# Nanobody design against a DUF2384 domain-containing protein

The target is a DUF2384 domain-containing protein from Xanthomonadales.

Target sequence: MNAILNHDYATQFLEDLREPGAAYFSPSAFSSILHISAQRLAELAKVHRTTTTRSPDAEKLQDFLRGAATILAIAVELSGGDRQRAVFWFRNVPLLELDGRTAEQLVADGAAEGVRDYLINLSAGATG

Starting nanobody, numbered sequentially along the chain: EVQLVESGGGLVQAGGSLRLSCAASGSLSSALQSGWYRQAPGKQRVVVASIQNSGTTAYSNSVKGRFTISRDNAKNTVYLQMNSLKPEDTAVYYCWLLDPSLEIYWGQGTQVTVSS

Folding the sequences together gives this model.
Amino acid sequence: MNAILNHDYATQFLEDLREPGAAYFSPSAFSSILHISAQRLAELAKVHRTTTTRSPDAEKLQDFLRGAATILAIAVELSGGDRQRAVFWFRNVPLLELDGRTAEQLVADGAAEGVRDYLINLSAGATG
Amino acid sequence: EVQLVESGGGLVQAGGSLRLSCAASGSLSSALQSGWYRQAPGKQRVVVASIQNSGTTAYSNSVKGRFTISRDNAKNTVYLQMNSLKPEDTAVYYCWLLDPSLEIYWGQGTQVTVSS
């Protein structure tokens, strides 16, 4: 337990995505970790392409970033800190239970809680 | 590392049935999910069936009602029973497995050809 607290991958992951000195998430940090352009990030967040640089704390952008951060943090913890594997899953693995959409698509559509519930159910089933 | 080996593919006439098997080298009981996807010539691969560790199943709309996924943890094997086969089901079928660390494994595939 105490070694896990010193290797809390989700906590460190979330801190790396926060804008330094701010209470909001950095759009540029998200673009970097997802390996997408600022324009693609704006498309996913359903904001204008310039919002990621001119208004990084915009509520609609931050809603997407918070949803993505929530799901990615769970995935990073499950992967044992392998951020590349977590991101690959987030962007590429279709979730048949959720109409074949990826976690990325679902978060972009405002359905982050559905993805969270999916991961919880998968983890609970593994104990049976 | 998990290895997956598919079998049971072949040539079948429309309306026929096939049962695919996927033998896993690792424990299926520890996997979060396993399932099947297929890739038809010239098309992108599509996930068609999944089964969670809990036993919960899901299917794509194109196969729902015709295909049944199941698994046998004692044999470390996942099955896909394919009934009422159509020419559009022609594809290479691949087994896949998602482990608890979100790593995805898949096999080399087995060809299914449905003649009209």

All structures and binding outcomes here are computed predictions, and none comes from an experiment.

## Round 1: Ala58→Met

The CDR2 mutation Ala58→Met ranks far lower than the starting design, which remains the incumbent. Alanine rests against target Leu96 and Glu97, whereas the methionine variant cannot be placed reliably on the target. A methyl group may be about all that fits against this target loop.

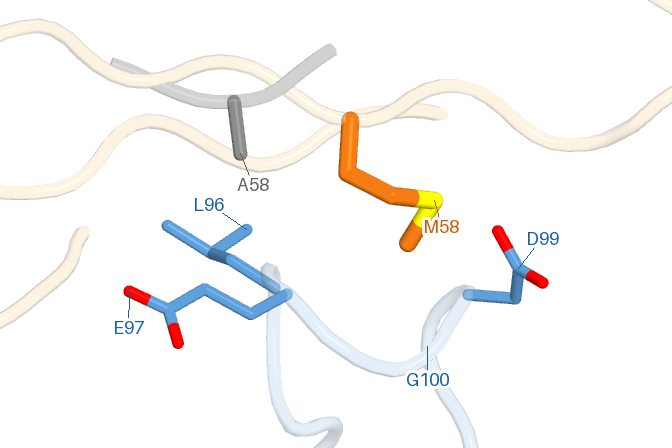
Ala58→Met, with the old side chain in gray, the new one in orange, and target Leu96, Glu97, Asp99 and Gly100 in blue. Only one of the repeated predictions is pictured each time, with dashes for its possible hydrogen bonds; the discussion ignores those that don't recur across predictions.

## Round 2: Asn53→Leu

Asn53→Leu, also in CDR2, is predicted to impair binding and is dropped. Asparagine lies against target Ala126, while leucine finds no lasting partner. The extra hydrophobic surface apparently has nowhere to bury itself.

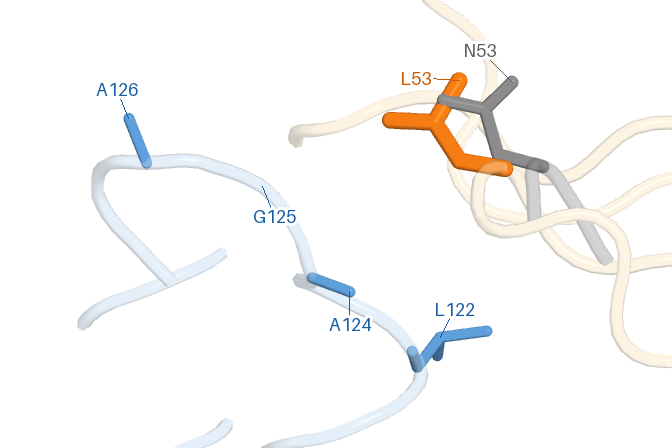
Asn53→Leu with target Leu122, Ala124, Gly125 and Ala126.

## Round 3: Glu103→Gln

With Glu103→Gln in CDR3, the design ranks higher and becomes the incumbent. Glutamate lies along target Arg85 and forms a salt bridge with it. Glutamine keeps the packing and makes a hydrogen bond instead. A neutral amide costs less to strip of water than a carboxylate, which may outweigh the lost charge pairing.

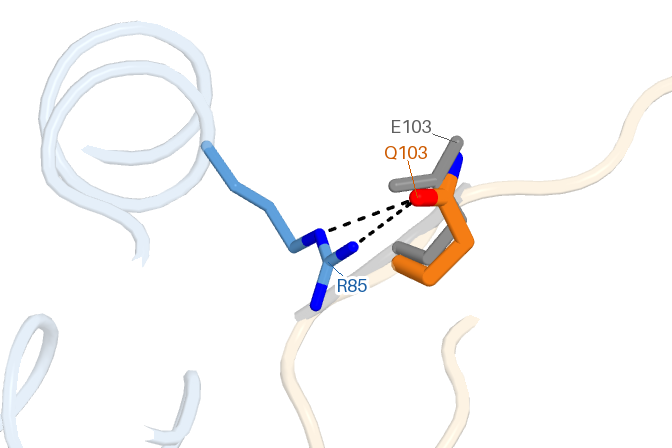
Glu103→Gln with target Arg85.

## Round 4: Gln33→Leu

Gln33→Leu in CDR1 is far inferior by the score, so the incumbent stands. Glutamine hydrogen-bonds to target Glu97 and Tyr118 and leans on Leu122. Leucine only grazes Tyr118 and Leu122. In this background, the lost hydrogen bonds seem to matter more than a new contact between binder Leu98 and target Trp89.

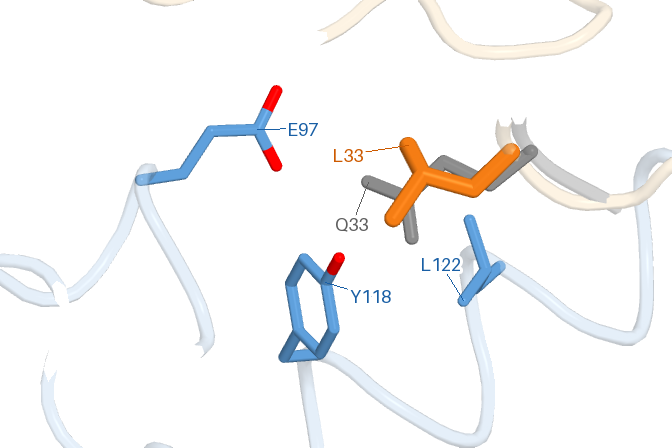
Gln33→Leu with target Glu97, Tyr118 and Leu122.

## Round 5: Ser101→Arg

The CDR3 mutation Ser101→Arg leaves the ranking essentially unchanged and is not adopted. Serine hydrogen-bonds to target Arg85 through both backbone and side chain. Arginine keeps the backbone bond and trades the other for packing against target Ser79, plausibly an even exchange.

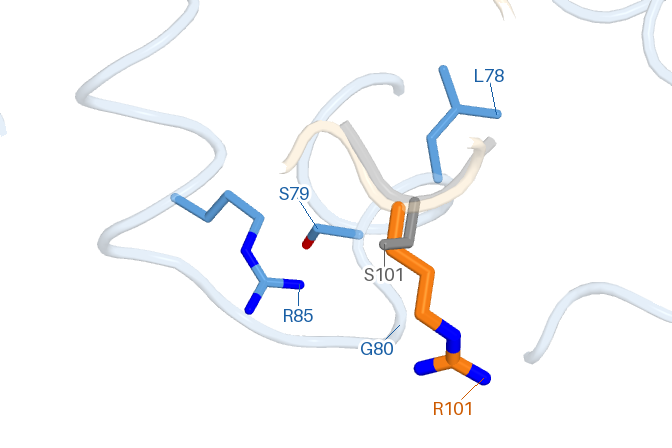
Ser101→Arg with target Leu78, Ser79, Gly80 and Arg85.

## Round 6: Ser50→Asp, Leu98→Asp and Leu102→Ile

Ser50→Asp in CDR2, together with Leu98→Asp and Leu102→Ile in CDR3, ranks far worse, and all are discarded. In the incumbent, Ser50 brushes target Leu96 and Glu97, Leu98 brushes target Trp89 and Leu122, and Leu102 nestles among target Ala75, Leu78, Arg85 and Trp89. The variant yields no dependable model of the complex. Carboxylates near Glu97 and hydrophobic side chains are probably costly, but the mutations' effects cannot be separated.

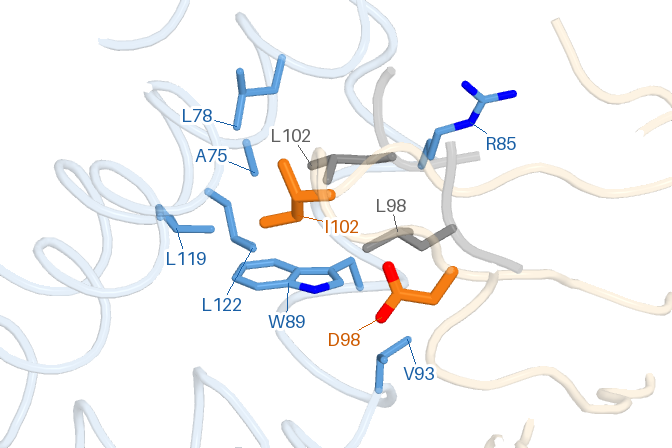
Leu102→Ile and Leu98→Asp with target Ala75, Leu78, Arg85, Trp89, Val93, Leu119 and Leu122.

## Round 7: Ser101→Asp

Ser101→Asp in CDR3 is predicted to impair binding severely, and serine stays. Aspartate might seem a natural partner for target Arg85, to which serine hydrogen-bonds, yet no convincing bound arrangement emerges. Since the larger arginine is tolerated, bulk is an unlikely cause. The cost of partly burying a negative charge is more plausible.

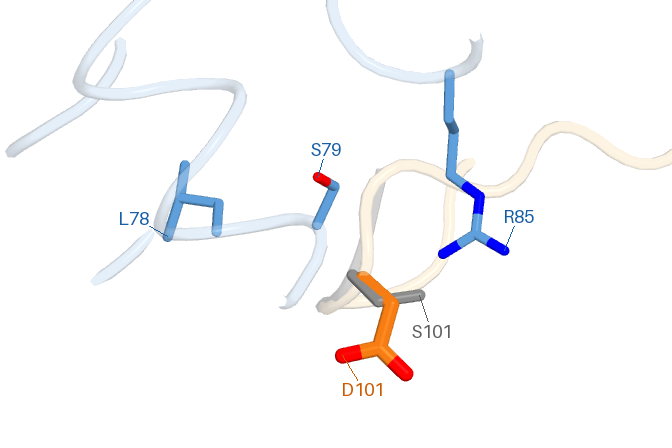
Ser101→Asp with target Leu78, Ser79 and Arg85.

## Round 8: Leu102→Glu

The variant carrying Leu102→Glu in CDR3 ranks much lower and is set aside. Leucine fills a largely hydrophobic patch formed by the target's helical residues Ala75, Leu78, Arg85 and Trp89. With glutamate, the nanobody's placement becomes uncertain. The patch appears to need a nonpolar occupant despite the charge on Arg85.

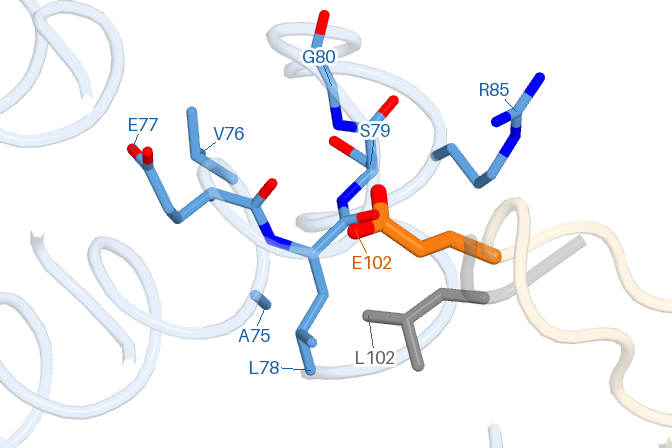
Leu102→Glu, overlaid on the incumbent's pose, with target Ala75 through Gly80 and Arg85.

## Round 9: Gln52→Arg

Gln52→Arg in CDR2 is predicted to improve binding and is carried forward. Glutamine hydrogen-bonds to target Glu97 and rests on Leu122. Arginine keeps the Leu122 contact, forms a salt bridge with Glu97 and reaches target Asn121 with a hydrogen bond. Its length and charge seem suited to spanning the target's acidic loop and neighboring helix. Binder Leu32 also gains contact with target Ser123.

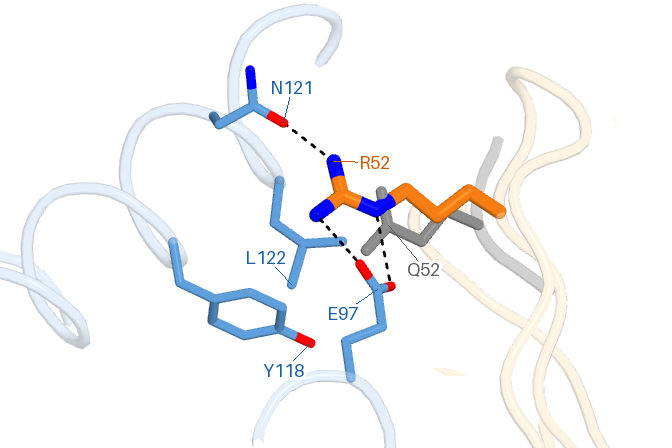
Gln52→Arg with target Glu97, Tyr118, Asn121 and Leu122.

## Round 10: Pro100→Phe

By the score, Pro100→Phe in CDR3 is greatly inferior, and the incumbent keeps proline. Proline only skims target Leu78, and phenylalanine only skims Leu78 and Ser123, so the contacts do not explain the drop. Proline's rigid backbone may help position the binder residues that follow it.

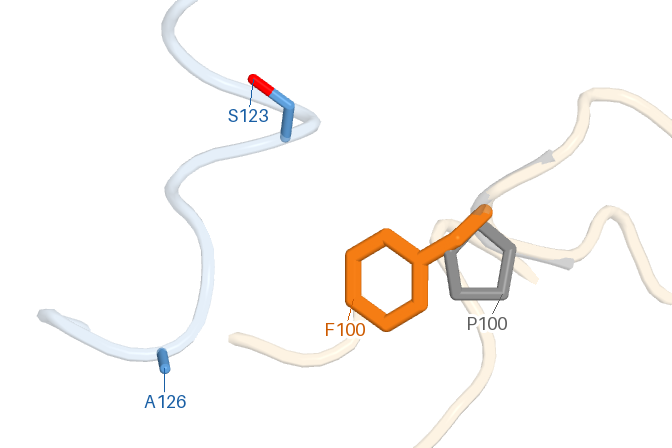
Pro100→Phe with target Ser123 and Ala126.

## Round 11: Gln33→Leu, Ser101→Arg and Ile104→Gln

Combining Gln33→Leu in CDR1 with Ser101→Arg and Ile104→Gln in CDR3 gives a design that ranks better and takes over as incumbent. Leu33 gives up the hydrogen bonds to target Glu97 and Tyr118 but sits against Leu122. Arg101 meets target Ser79 and retains the backbone bond to Arg85, although the positive charges lie close together. Gln104, like isoleucine in the previous incumbent, makes only glancing contact with target Phe88 and Val93. Elsewhere, binder Tyr37 and Trp96 settle onto target Pro94 and Val93 respectively, while binder Leu32 loses target Ser123.

Tried alone, Leu33 ranks far worse and Arg101 is neutral, so context evidently matters. Arg52, acquired since those rounds, may engage Glu97 well enough to make Gln33 dispensable, or Gln104 may let the interface shift. No single mutation can be credited.

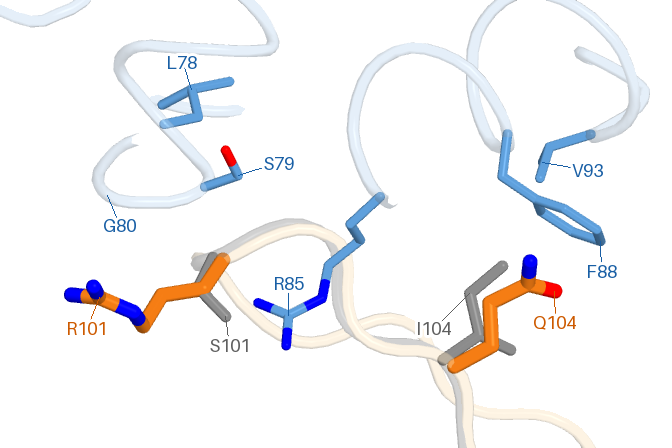
Ser101→Arg and Ile104→Gln with target Leu78, Ser79, Gly80, Arg85, Phe88 and Val93.

## Round 12: Leu32→Asn, Leu33→Arg and Gln103→Tyr

Leu32→Asn and Leu33→Arg in CDR1, with Gln103→Tyr in CDR3, are predicted to impair binding sharply, and none is kept. In the incumbent, both leucines cover target Leu122, Leu32 also meets target Ala126, and Gln103 hydrogen-bonds to target Arg85. The variant has no trustworthy binding geometry. Polar replacements probably suit the hydrophobic helix face poorly, though the bulky tyrosine could also contribute.

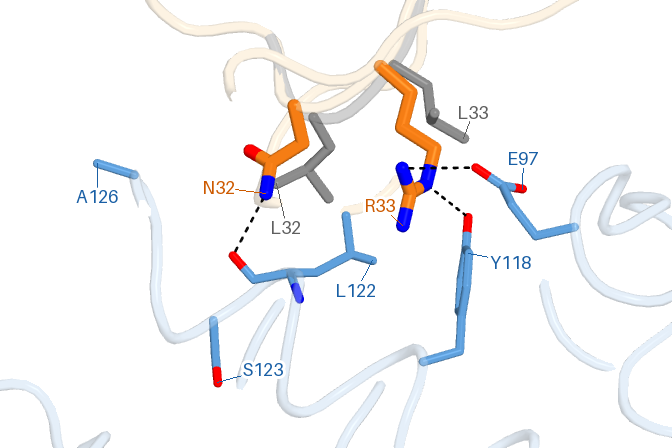
Leu33→Arg and Leu32→Asn with target Glu97, Tyr118, Leu122, Ser123 and Ala126.

## Round 13: Ser30→Gly, Ser34→Leu and Thr56→Lys

A design with Ser30→Gly and Ser34→Leu in CDR1 and Thr56→Lys in CDR2 ranks about level with the incumbent, which stays. Binder position 30 grazes target Ala126 with either residue, and position 34 has no stable target contact before or after. Lys56 turns threonine's faint contact with target Glu97 into packing and a salt bridge, and binder Leu32 regains target Ser123. These additions bring no net advantage.

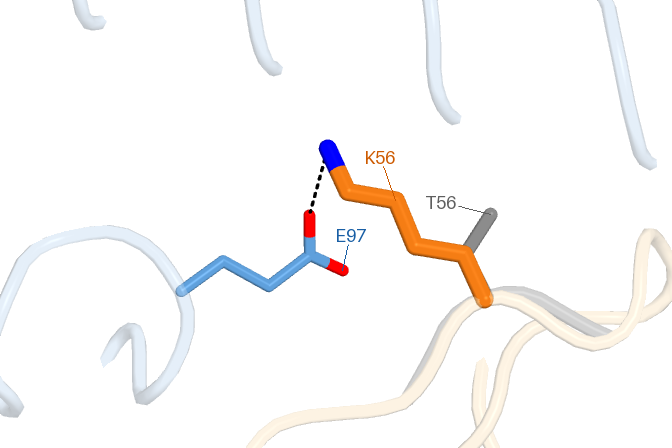
Thr56→Lys with target Glu97.

## Round 14: Thr56→Lys

On its own, Thr56→Lys in CDR2 is roughly equivalent by the score and is not retained. Lysine again lies against target Glu97 and forms the salt bridge that threonine lacks, so the previous round probably hides no benefit from it. Binder Arg52 already pairs with Glu97, and another positive partner may add little.

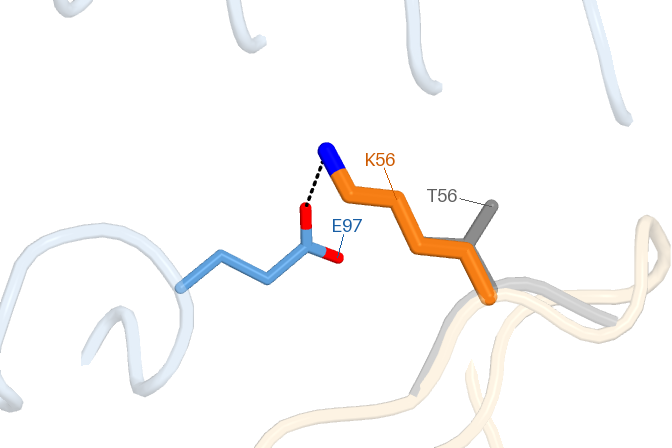
The single mutation Thr56→Lys with target Glu97.

## Round 15: Ser50→Pro

Ser50→Pro in CDR2 ranks far lower and is rejected. Serine has only a marginal contact with target Leu96, yet the proline variant cannot be positioned with confidence. So slight a contact hardly accounts for this. Proline removes a backbone hydrogen-bond donor and may distort the strand leading to binder Arg52.

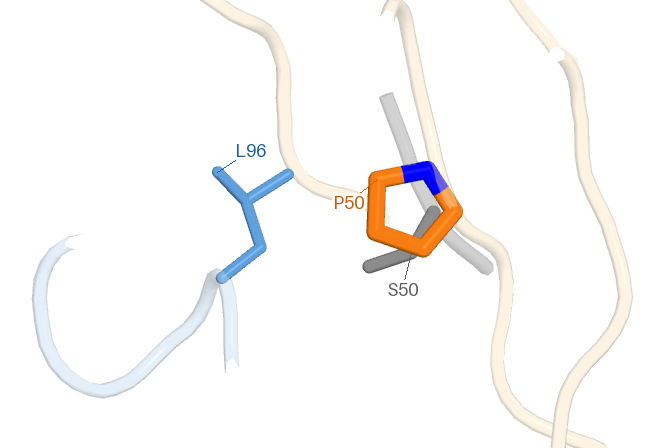
Ser50→Pro with target Leu96.

## Round 16: Leu32→Val

Leu32→Val in CDR1 is predicted to leave binding about the same, and the incumbent keeps leucine. Both side chains sit against target Leu122 and Ala126, suggesting that a smaller aliphatic group covers this surface adequately.

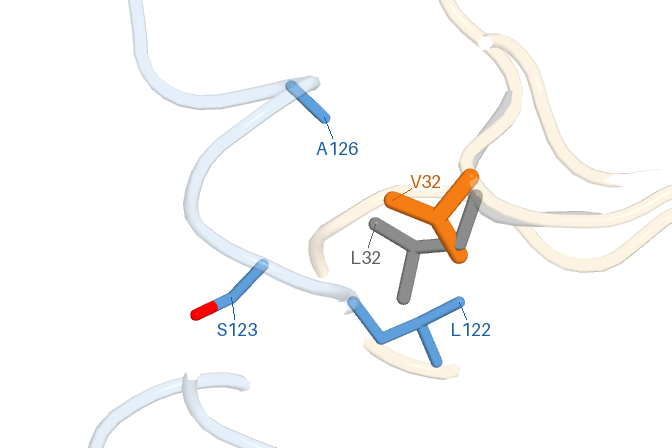
Leu32→Val with target Leu122, Ser123 and Ala126.

## The final design and what the predictions favor

The best design is the incumbent from round 11, carrying Gln33→Leu, Gln52→Arg, Ser101→Arg, Glu103→Gln and Ile104→Gln. It ranks far higher than the start, and its interface is predicted with confidence.

Final sequence: EVQLVESGGGLVQAGGSLRLSCAASGSLSSALLSGWYRQAPGKQRVVVASIRNSGTTAYSNSVKGRFTISRDNAKNTVYLQMNSLKPEDTAVYYCWLLDPRLQQYWGQGTQVTVSS

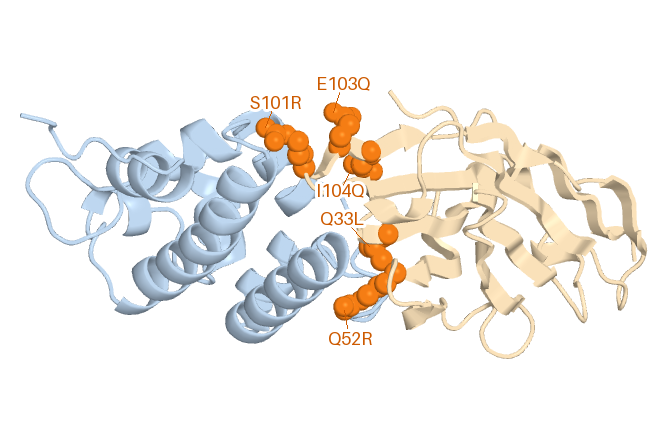
The final complex, with the target in pale blue, the binder in pale orange and side chains that differ from the start as orange spheres.

The predictions favor hydrophobic cover on the target's helices. Binder Leu102 occupies the patch of target Ala75, Leu78, Arg85 and Trp89, with binder Leu98 also against Trp89. Target Leu122 and Ala126 accept leucine or valine at binder position 32. Leucine at 33 also covers Leu122, but is favored only in the final combination.

Along the target loop from Val93 to Glu97, binder Tyr37, Val47, Trp96 and a small Ala58 supply the packing. The preferred polar partners are arginine at 52, linking target Glu97 and Asn121, and neutral glutamine at 103 against target Arg85. Position 101 keeps its backbone bond to Arg85 as either serine or arginine.

The predictions disfavor acidic residues at binder positions 101 and 102, methionine at 58, leucine at 53, proline at 50 and phenylalanine in place of Pro100. A salt bridge alone is no reason to choose a residue: lysine at 56 adds one without benefit, and position 103 ranks better without one.